The target was a CBS domain-containing protein from Streptomyces.

Target sequence: MARRPLVSARDLATPYASVTTDESANAAIRLLTEHSLPALLVVDGHGMPYAVVPVSELVRQLVPEPALDDPLRAAVLRDEPSERLAASLEEQTVGDWLPRRGFGPRCVGPDATAAQIAAVMARRRIPLVPVVEQVDDKEARMLGVVSATAVMRYLITPSDSADRR

Starting binder sequence: MERIRLERSETRRMVWFYIFLEDPETGKLYNVDVDEDGNPHPFDDDSPGAPVYHMMRKEFVPEDLPDEMTLEDFVELLRR

Here is the predicted structure of the unmutated complex.
């Protein structure tokens, strides 16, 4: 029986549903809700990671700041936030909707270990980490993402179980 | 106050930063992951070859970015 002594980000990476910055914000919301995804993966026109946004953070973007600070104000504003947010999202792309920042998400290289990926996830409180490799001096590509469940599955598996693969 | 060293690589549209802090007692360099509050966390002090990348779109990178700067200046760059 063949055995693999090491598991890396390359081994753990899987495809993950994404939207581009040019797609509508409504398309992103449908993707998240229809597939119950824990985070939105946004890529640019070349498939490179643009953002990884946990659903809890997207919810924060949709709620007016006074409602976040005071539950009584949230109760008073309940019909306005949903109607205004829906109208706003109809007019926006993902790139318009999300805050503009100069940095992309935290990514790891293909040789990162599960423990290193877990540390990134825990420190940044994100449920997925893109895996990016440099193809040559001028090009890089995303291999996929490592999910929190994939990391948890690997870390709690006894080490002798890894030898059966 | 704290100074970091930057190593960078770039593709057509992205710049990849690897940043390091030096342990003042030993001189050892640590790749760091800077959190959203600006605190550095050593990522890979003894593991082979899998750094944390801070990726930035090339259009936001200053042309004359030095290869050494204070951590505070790097945090401000991250927040642009």
């Amino acid at each position: 029986m063949a055995r693999r002594p090491l598991v890396s980000a390359r081994d753990l990476a899987t495809p993950y549903a994404s939207v581009t910055t040019d797609e509508s914000a409504n398309a992103a919301i449908r993707l998240l809700t229809e597939h119950s995804l824990p985070a939105l993966l946004v890529v640019d026109g070349h498939g490179m990671p643009y953002a990884v946004v946990p659903v809890s953070e997207l919810v924060r973007q949709l709620v007016p700041e006074p409602a976040l600070d005071d539950p009584l104000r949230a109760a008073v504003l309940r019909d306005e936030p949903s109607e205004r947010l829906a109208a706003s999202l109809e007019e926006q792309t993902v790139g318009d909707w999300l805050p503009r920042r100069g940095f992309g998400p935290r990514c790891v290289g293909p040789d990162a270990t599960a423990a290193q990926i877990a540390a990134v996830m825990a420190r940044r409180r994100i449920p997925l980490v893109p895996v990016v490799e440099q193809v040559d001096d001028k090009e890089a590509r995303m291999l996929g993402v490592v999910s929190a469940t994939a990391v948890m599955r690997y870390l709690i598996t006894p080490s002798d179980s890894a030898d059966r693969r | 106050m704290e100074r970091i060293r930057l190593e960078r690589s770039e593709t057509r549209r992205m710049v990849w930063f690897y940043i390091f802090l030096e342990d003042p007692e030993t001189g050892k360099l640590y790749n760091v992951d800077v959190d959203e509050d600006g605190n550095p966390h050593p990522f890979d002090d003894d593991s082979p070859g899998a750094p944390v990348y801070h990726m930035m779109r090339k259009e936001f990178v200053p042309e004359d970015l030095p290869d050494e700067m204070t951590l505070e200046d790097f945090v401000e760059l991250l927040r642009r």

All structures and effects described here were predicted by computation, and none was measured in the lab.

## Variant 1: V34Q

V34Q was disfavored by the calculation. In the binder's third strand, V34 had made backbone hydrogen bonds to target R106 and R124, whereas the variant could not be placed reliably. Glutamine has the same backbone groups, so the cost may have come from losing valine's preference for a strand.

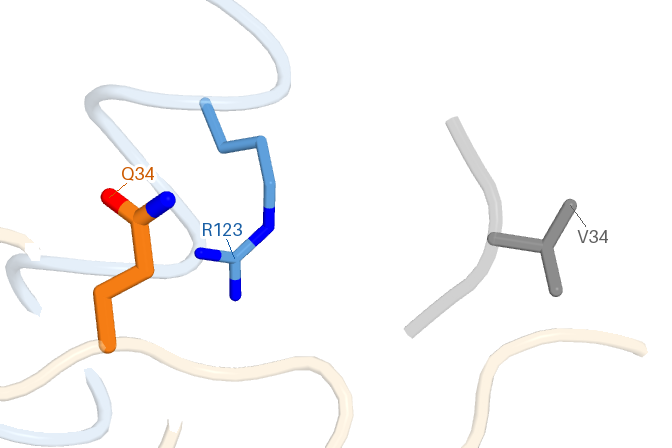
V34Q laid onto the parent's pose near target R123, with the old side chain gray, the new one orange and the target blue. Only one of the repeated predictions is pictured each time, with dashes for its possible hydrogen bonds; a bond that most other predictions lack is treated as absent in the text.

## Variant 2: D35Q + F43T

D35Q + F43T gave a predicted loss. Binder D35, also in the third strand, had only grazed target R124, while the loop residue F43 had rested against target Q116. Threonine offers less packing surface than phenylalanine, but the variant's placement was uncertain and either change could have been responsible.

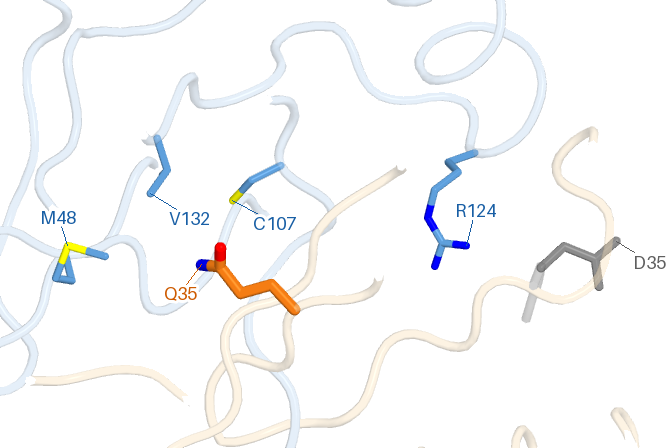
D35Q laid onto the parent's pose, with target M48, C107, R124 and V132.

## Variant 3: T11S

T11S left the prediction essentially unchanged and was not kept. From a binder loop, T11 had leaned on target K138, E139 and A140. Serine, a methyl group smaller, only brushed K138 and A140, suggesting that this packing contributed little.

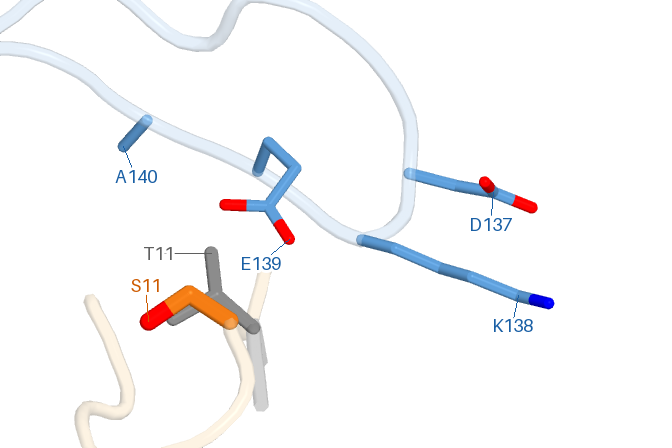
T11S beside target D137, K138, E139 and A140.

## Variant 4: R12P + W16F

The modelled interface improved with R12P + W16F, and both changes entered the parent sequence. Binder R12 had formed a backbone hydrogen bond with target K138 and a salt bridge with E139; proline simply lay against both. In the binder's second strand, F16 retained tryptophan's contacts with target V132, Q134 and A140, and exchanged E133 for M48. A stiffer loop or a better-fitting ring may have helped, but the two were not separated.

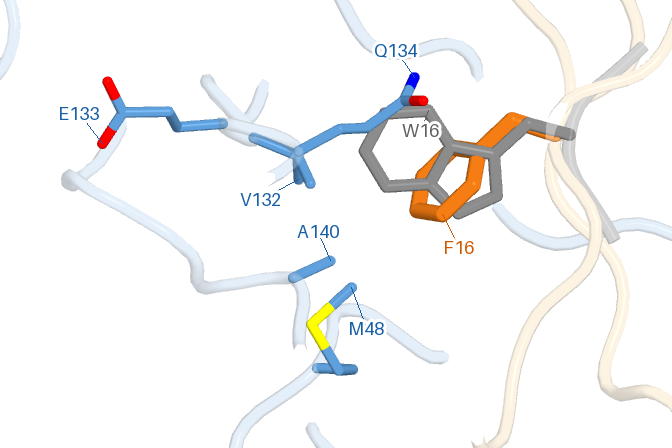
W16F among target M48, V132, E133, Q134 and A140.

## Variant 5: D33L + D35P

D33L + D35P brought a large predicted loss. Binder D33 had formed a salt bridge with target R106, and D35 had lain at the edge of target R124. No dependable arrangement emerged for the variant. Leucine cannot pair with arginine's charge and proline tends to disrupt strands, so both were plausible causes.

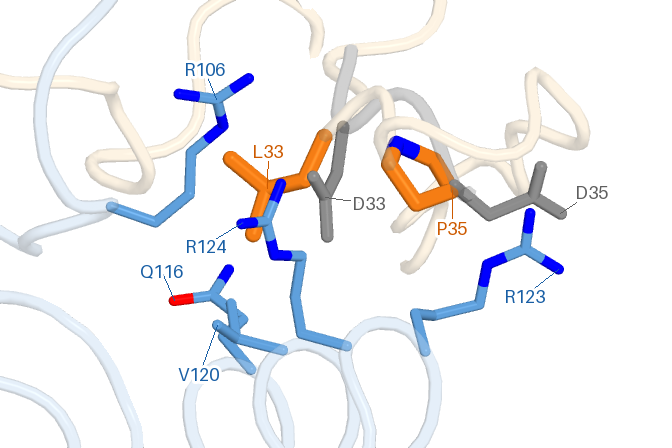
D33L + D35P with target R106, Q116, V120, R123 and R124.

## Variant 6: D35E + F74L

The calculation disfavored D35E + F74L. Binder E35 kept its negative charge but only skimmed target R123 and R124. At position 74, in the binder's helix, neither residue touched the target consistently in this comparison. Binder T11 lost contact with target A140, but the contacts offered no clear explanation.

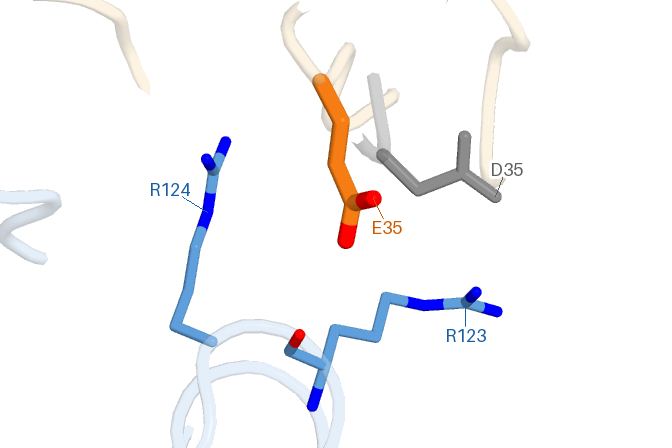
D35E near target R123 and R124, with the parent laid onto the new pose.

## Variant 7: Y53I

Y53I produced a predicted gain and joined the parent sequence. In the binder's fifth strand, tyrosine had spread across target C107, V108, G109 and V132, hydrogen bonding to the backbones of V108 and V132. Isoleucine kept just the packing against V108 and the backbone pairing with C107. Its branched side chain suits a strand and may have steadied that pairing. Elsewhere, binder E10 gained a backbone hydrogen bond to target Q134, and binder F74 met target F103.

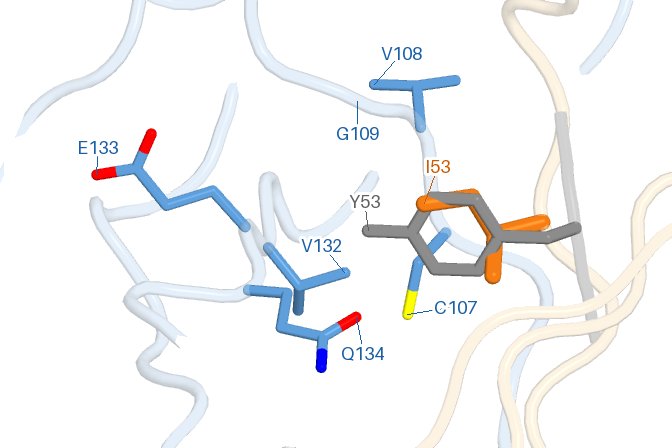
Y53I with target C107, V108, G109 and V132.

## Variant 8: D35S

With D35S, the modelled interface deteriorated sharply. Both aspartate and serine made only glancing contact with target R124, so direct contacts did not explain the effect. Binder R13 also lost its hydrogen bond to target H46. The aspartate may have supported the binder's local structure or complemented the target's nearby arginines from a distance.

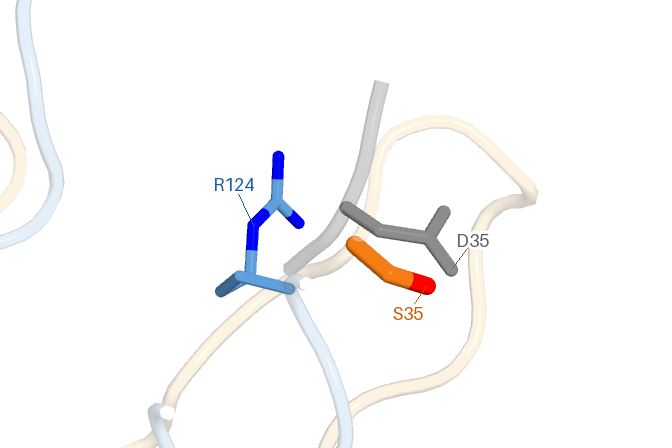
D35S beside target R124.

## Variant 9: E10S + F17M

A predicted loss followed E10S + F17M. In the binder's first strand, S10 lacked the backbone hydrogen bond to target Q134. In the second, M17 did not maintain phenylalanine's contact with target F103, which also parted from binder H54, F74 and L77. A loosened cluster around F103 was a possible cause, although neither change was tested alone.

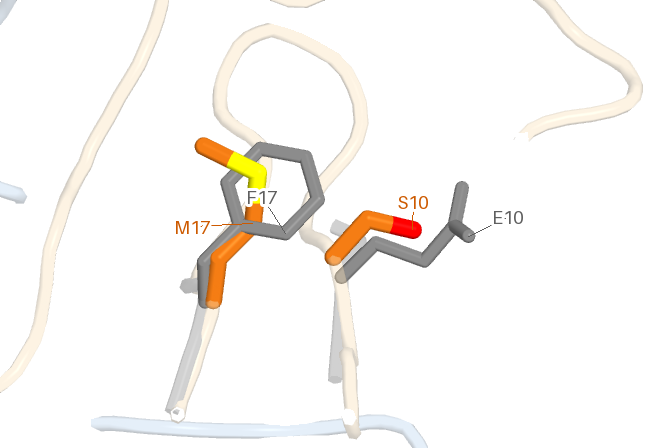
E10S + F17M, with the parent laid onto the new pose and no target residue close enough to draw.

## Variant 10: F43Y + M56I

F43Y + M56I was strongly disfavored. With its added hydroxyl, binder Y43 left target Q116 for A119 and a hydrogen bond to R123. In the binder's fifth strand, I56 preserved methionine's contacts with target G102 and F103, but binder F17 and L77 lost theirs with F103. The new hydrogen bond evidently did not offset the cost of the pair.

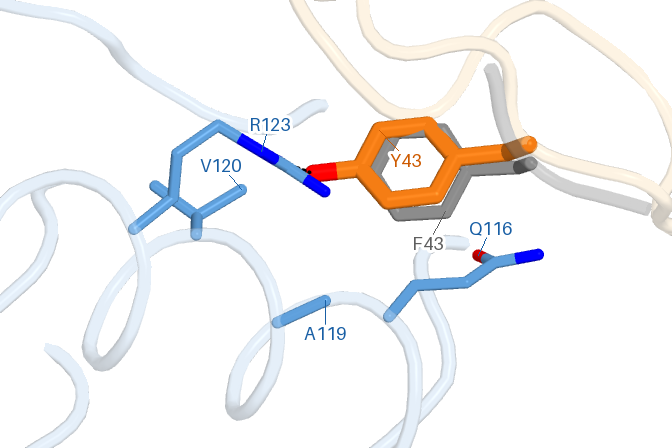
F43Y among target Q116, A119, V120 and R123.

## Variant 11: R13N

The calculation was indifferent to R13N, and the parent sequence kept arginine. This binder loop position gave up packing and hydrogen bonding with target H46 for a hydrogen bond to target D44, apparently an even trade.

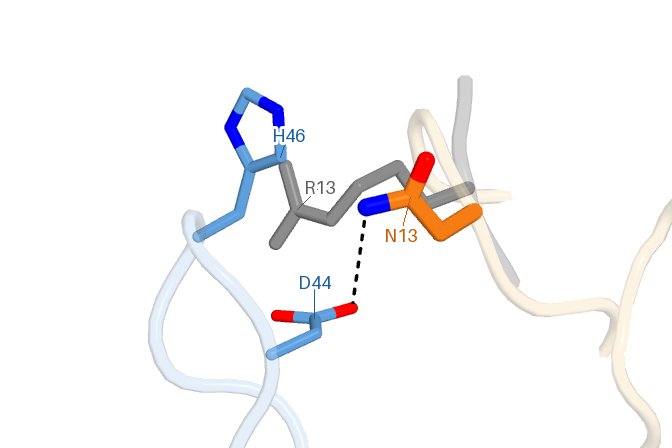
R13N near target D44 and H46, with the parent laid onto the new pose.

## Variant 12: F16K + H54Q

The modelled interface deteriorated greatly under F16K + H54Q. Binder K16 hydrogen bonded to target Q134 but lost the ring's contacts with M48 and V132. Binder Q54, in the fifth strand, still touched target F103 and hydrogen bonded to R106, though it no longer packed against that arginine. The whole binder shifted. A charge beside a nonpolar patch may have been costly, but H54Q could also have contributed.

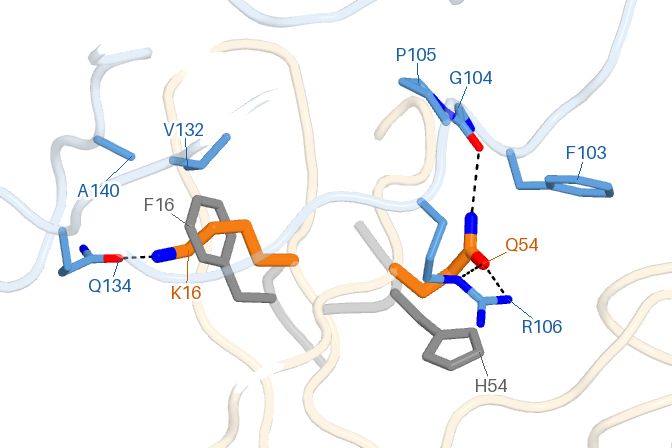
F16K + H54Q with target F103, R106, V132, Q134 and A140.

## Variant 13: F74S + R80D

F74S + R80D led to a large predicted loss. At the binder's C terminus, R80 had hardly reached target R101 and G102, whereas D80 contacted target F103 and formed a salt bridge with R124. The small, polar S74 lost touch with F103, as did binder F17, H54 and L77. The lost packing may have outweighed the new charge pair.

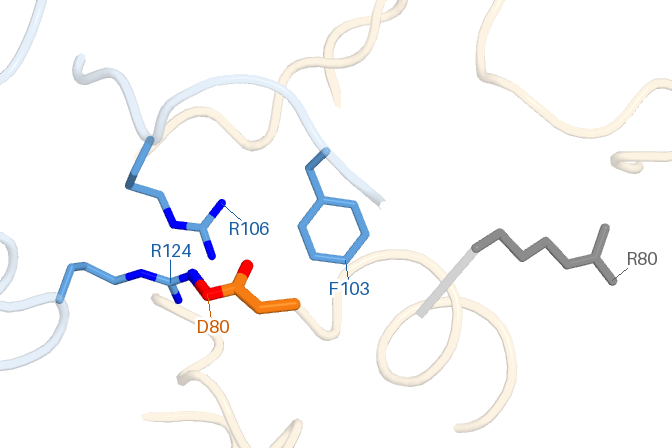
R80D with target F103, R106 and R124, the parent laid onto the new pose.

## Variant 14: F16L + E36M

F16L + E36M was favored by the calculation, and the variant became the parent sequence. Binder L16 touched target M48, V132 and A140 more lightly than phenylalanine had. In a binder loop, M36 grazed target R124, where glutamate had lacked a steady contact. Binder T11 moved from target K138 and E139 to M48, binder P12 met target H46, and binder S9 hydrogen bonded to the backbone of target D137. This resettling may explain the gain, which could not be assigned to either change.

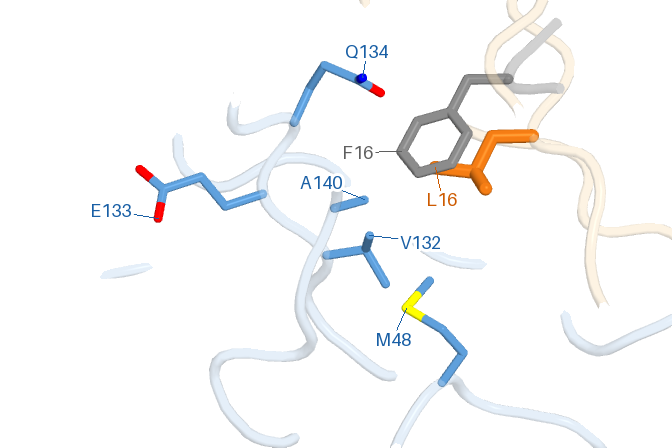
F16L among target M48, V132, E133, Q134 and A140.

## Variant 15: H41L + D45S

H41L + D45S came out as a predicted loss. In the binder's fourth strand, leucine lay against target R123 as histidine had, while the loop residue S45 lost aspartate's hydrogen bond to target Q116. Hydrogen bonds from binder S9 to target D137 and binder R80 to target G102 also disappeared. These polar losses may have mattered, though the changes were only tested together.

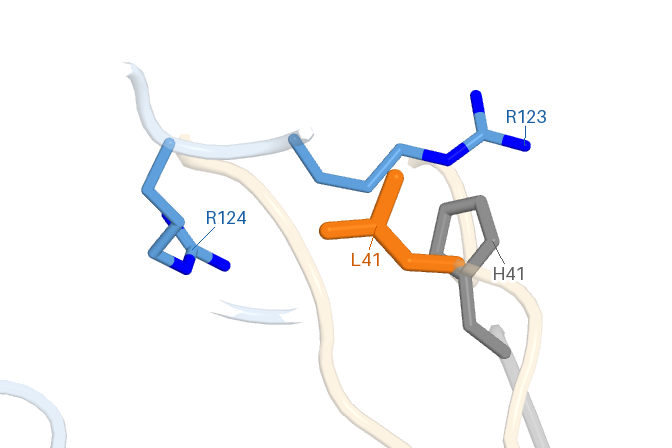
H41L beside target R123 and R124.

## What the predictions favored

The best design was variant 14, carrying R12P + W16L + E36M + Y53I relative to the start. It showed a large predicted gain overall, and its interface was modelled with confidence.

Final binder sequence: MERIRLERSETPRMVLFYIFLEDPETGKLYNVDVDMDGNPHPFDDDSPGAPVIHMMRKEFVPEDLPDEMTLEDFVELLRR

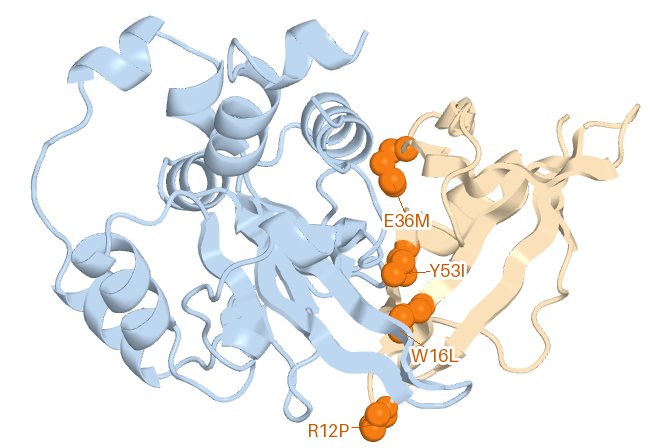
The final complex, with the target pale blue, the binder pale orange and side chains that differ from the start as orange spheres.

The modelled interface rested on backbone pairing of binder P51, I53, M55 and R57 with target G109, C107, G104 and G102, respectively. Along this edge, the predictions favored compact, branched isoleucine over tyrosine at 53. Acidic binder D33 paired with target R106 and R123, while binder F43 and D45 met target Q116. The calculation also preferred a smaller nonpolar residue at binder position 16, proline at 12 and methionine at 36, each judged only in paired changes.

The predictions favored keeping binder V34 and especially D35, where every variant with a replacement fared worse despite the sparse contacts. On the weaker evidence of paired changes, they favored phenylalanine at binder positions 17, 43 and 74, and argued against lysine at 16 or removing the acids at 33 and 45. A new hydrogen bond or salt bridge was not enough when it came with lost packing around target F103, M48 or V132.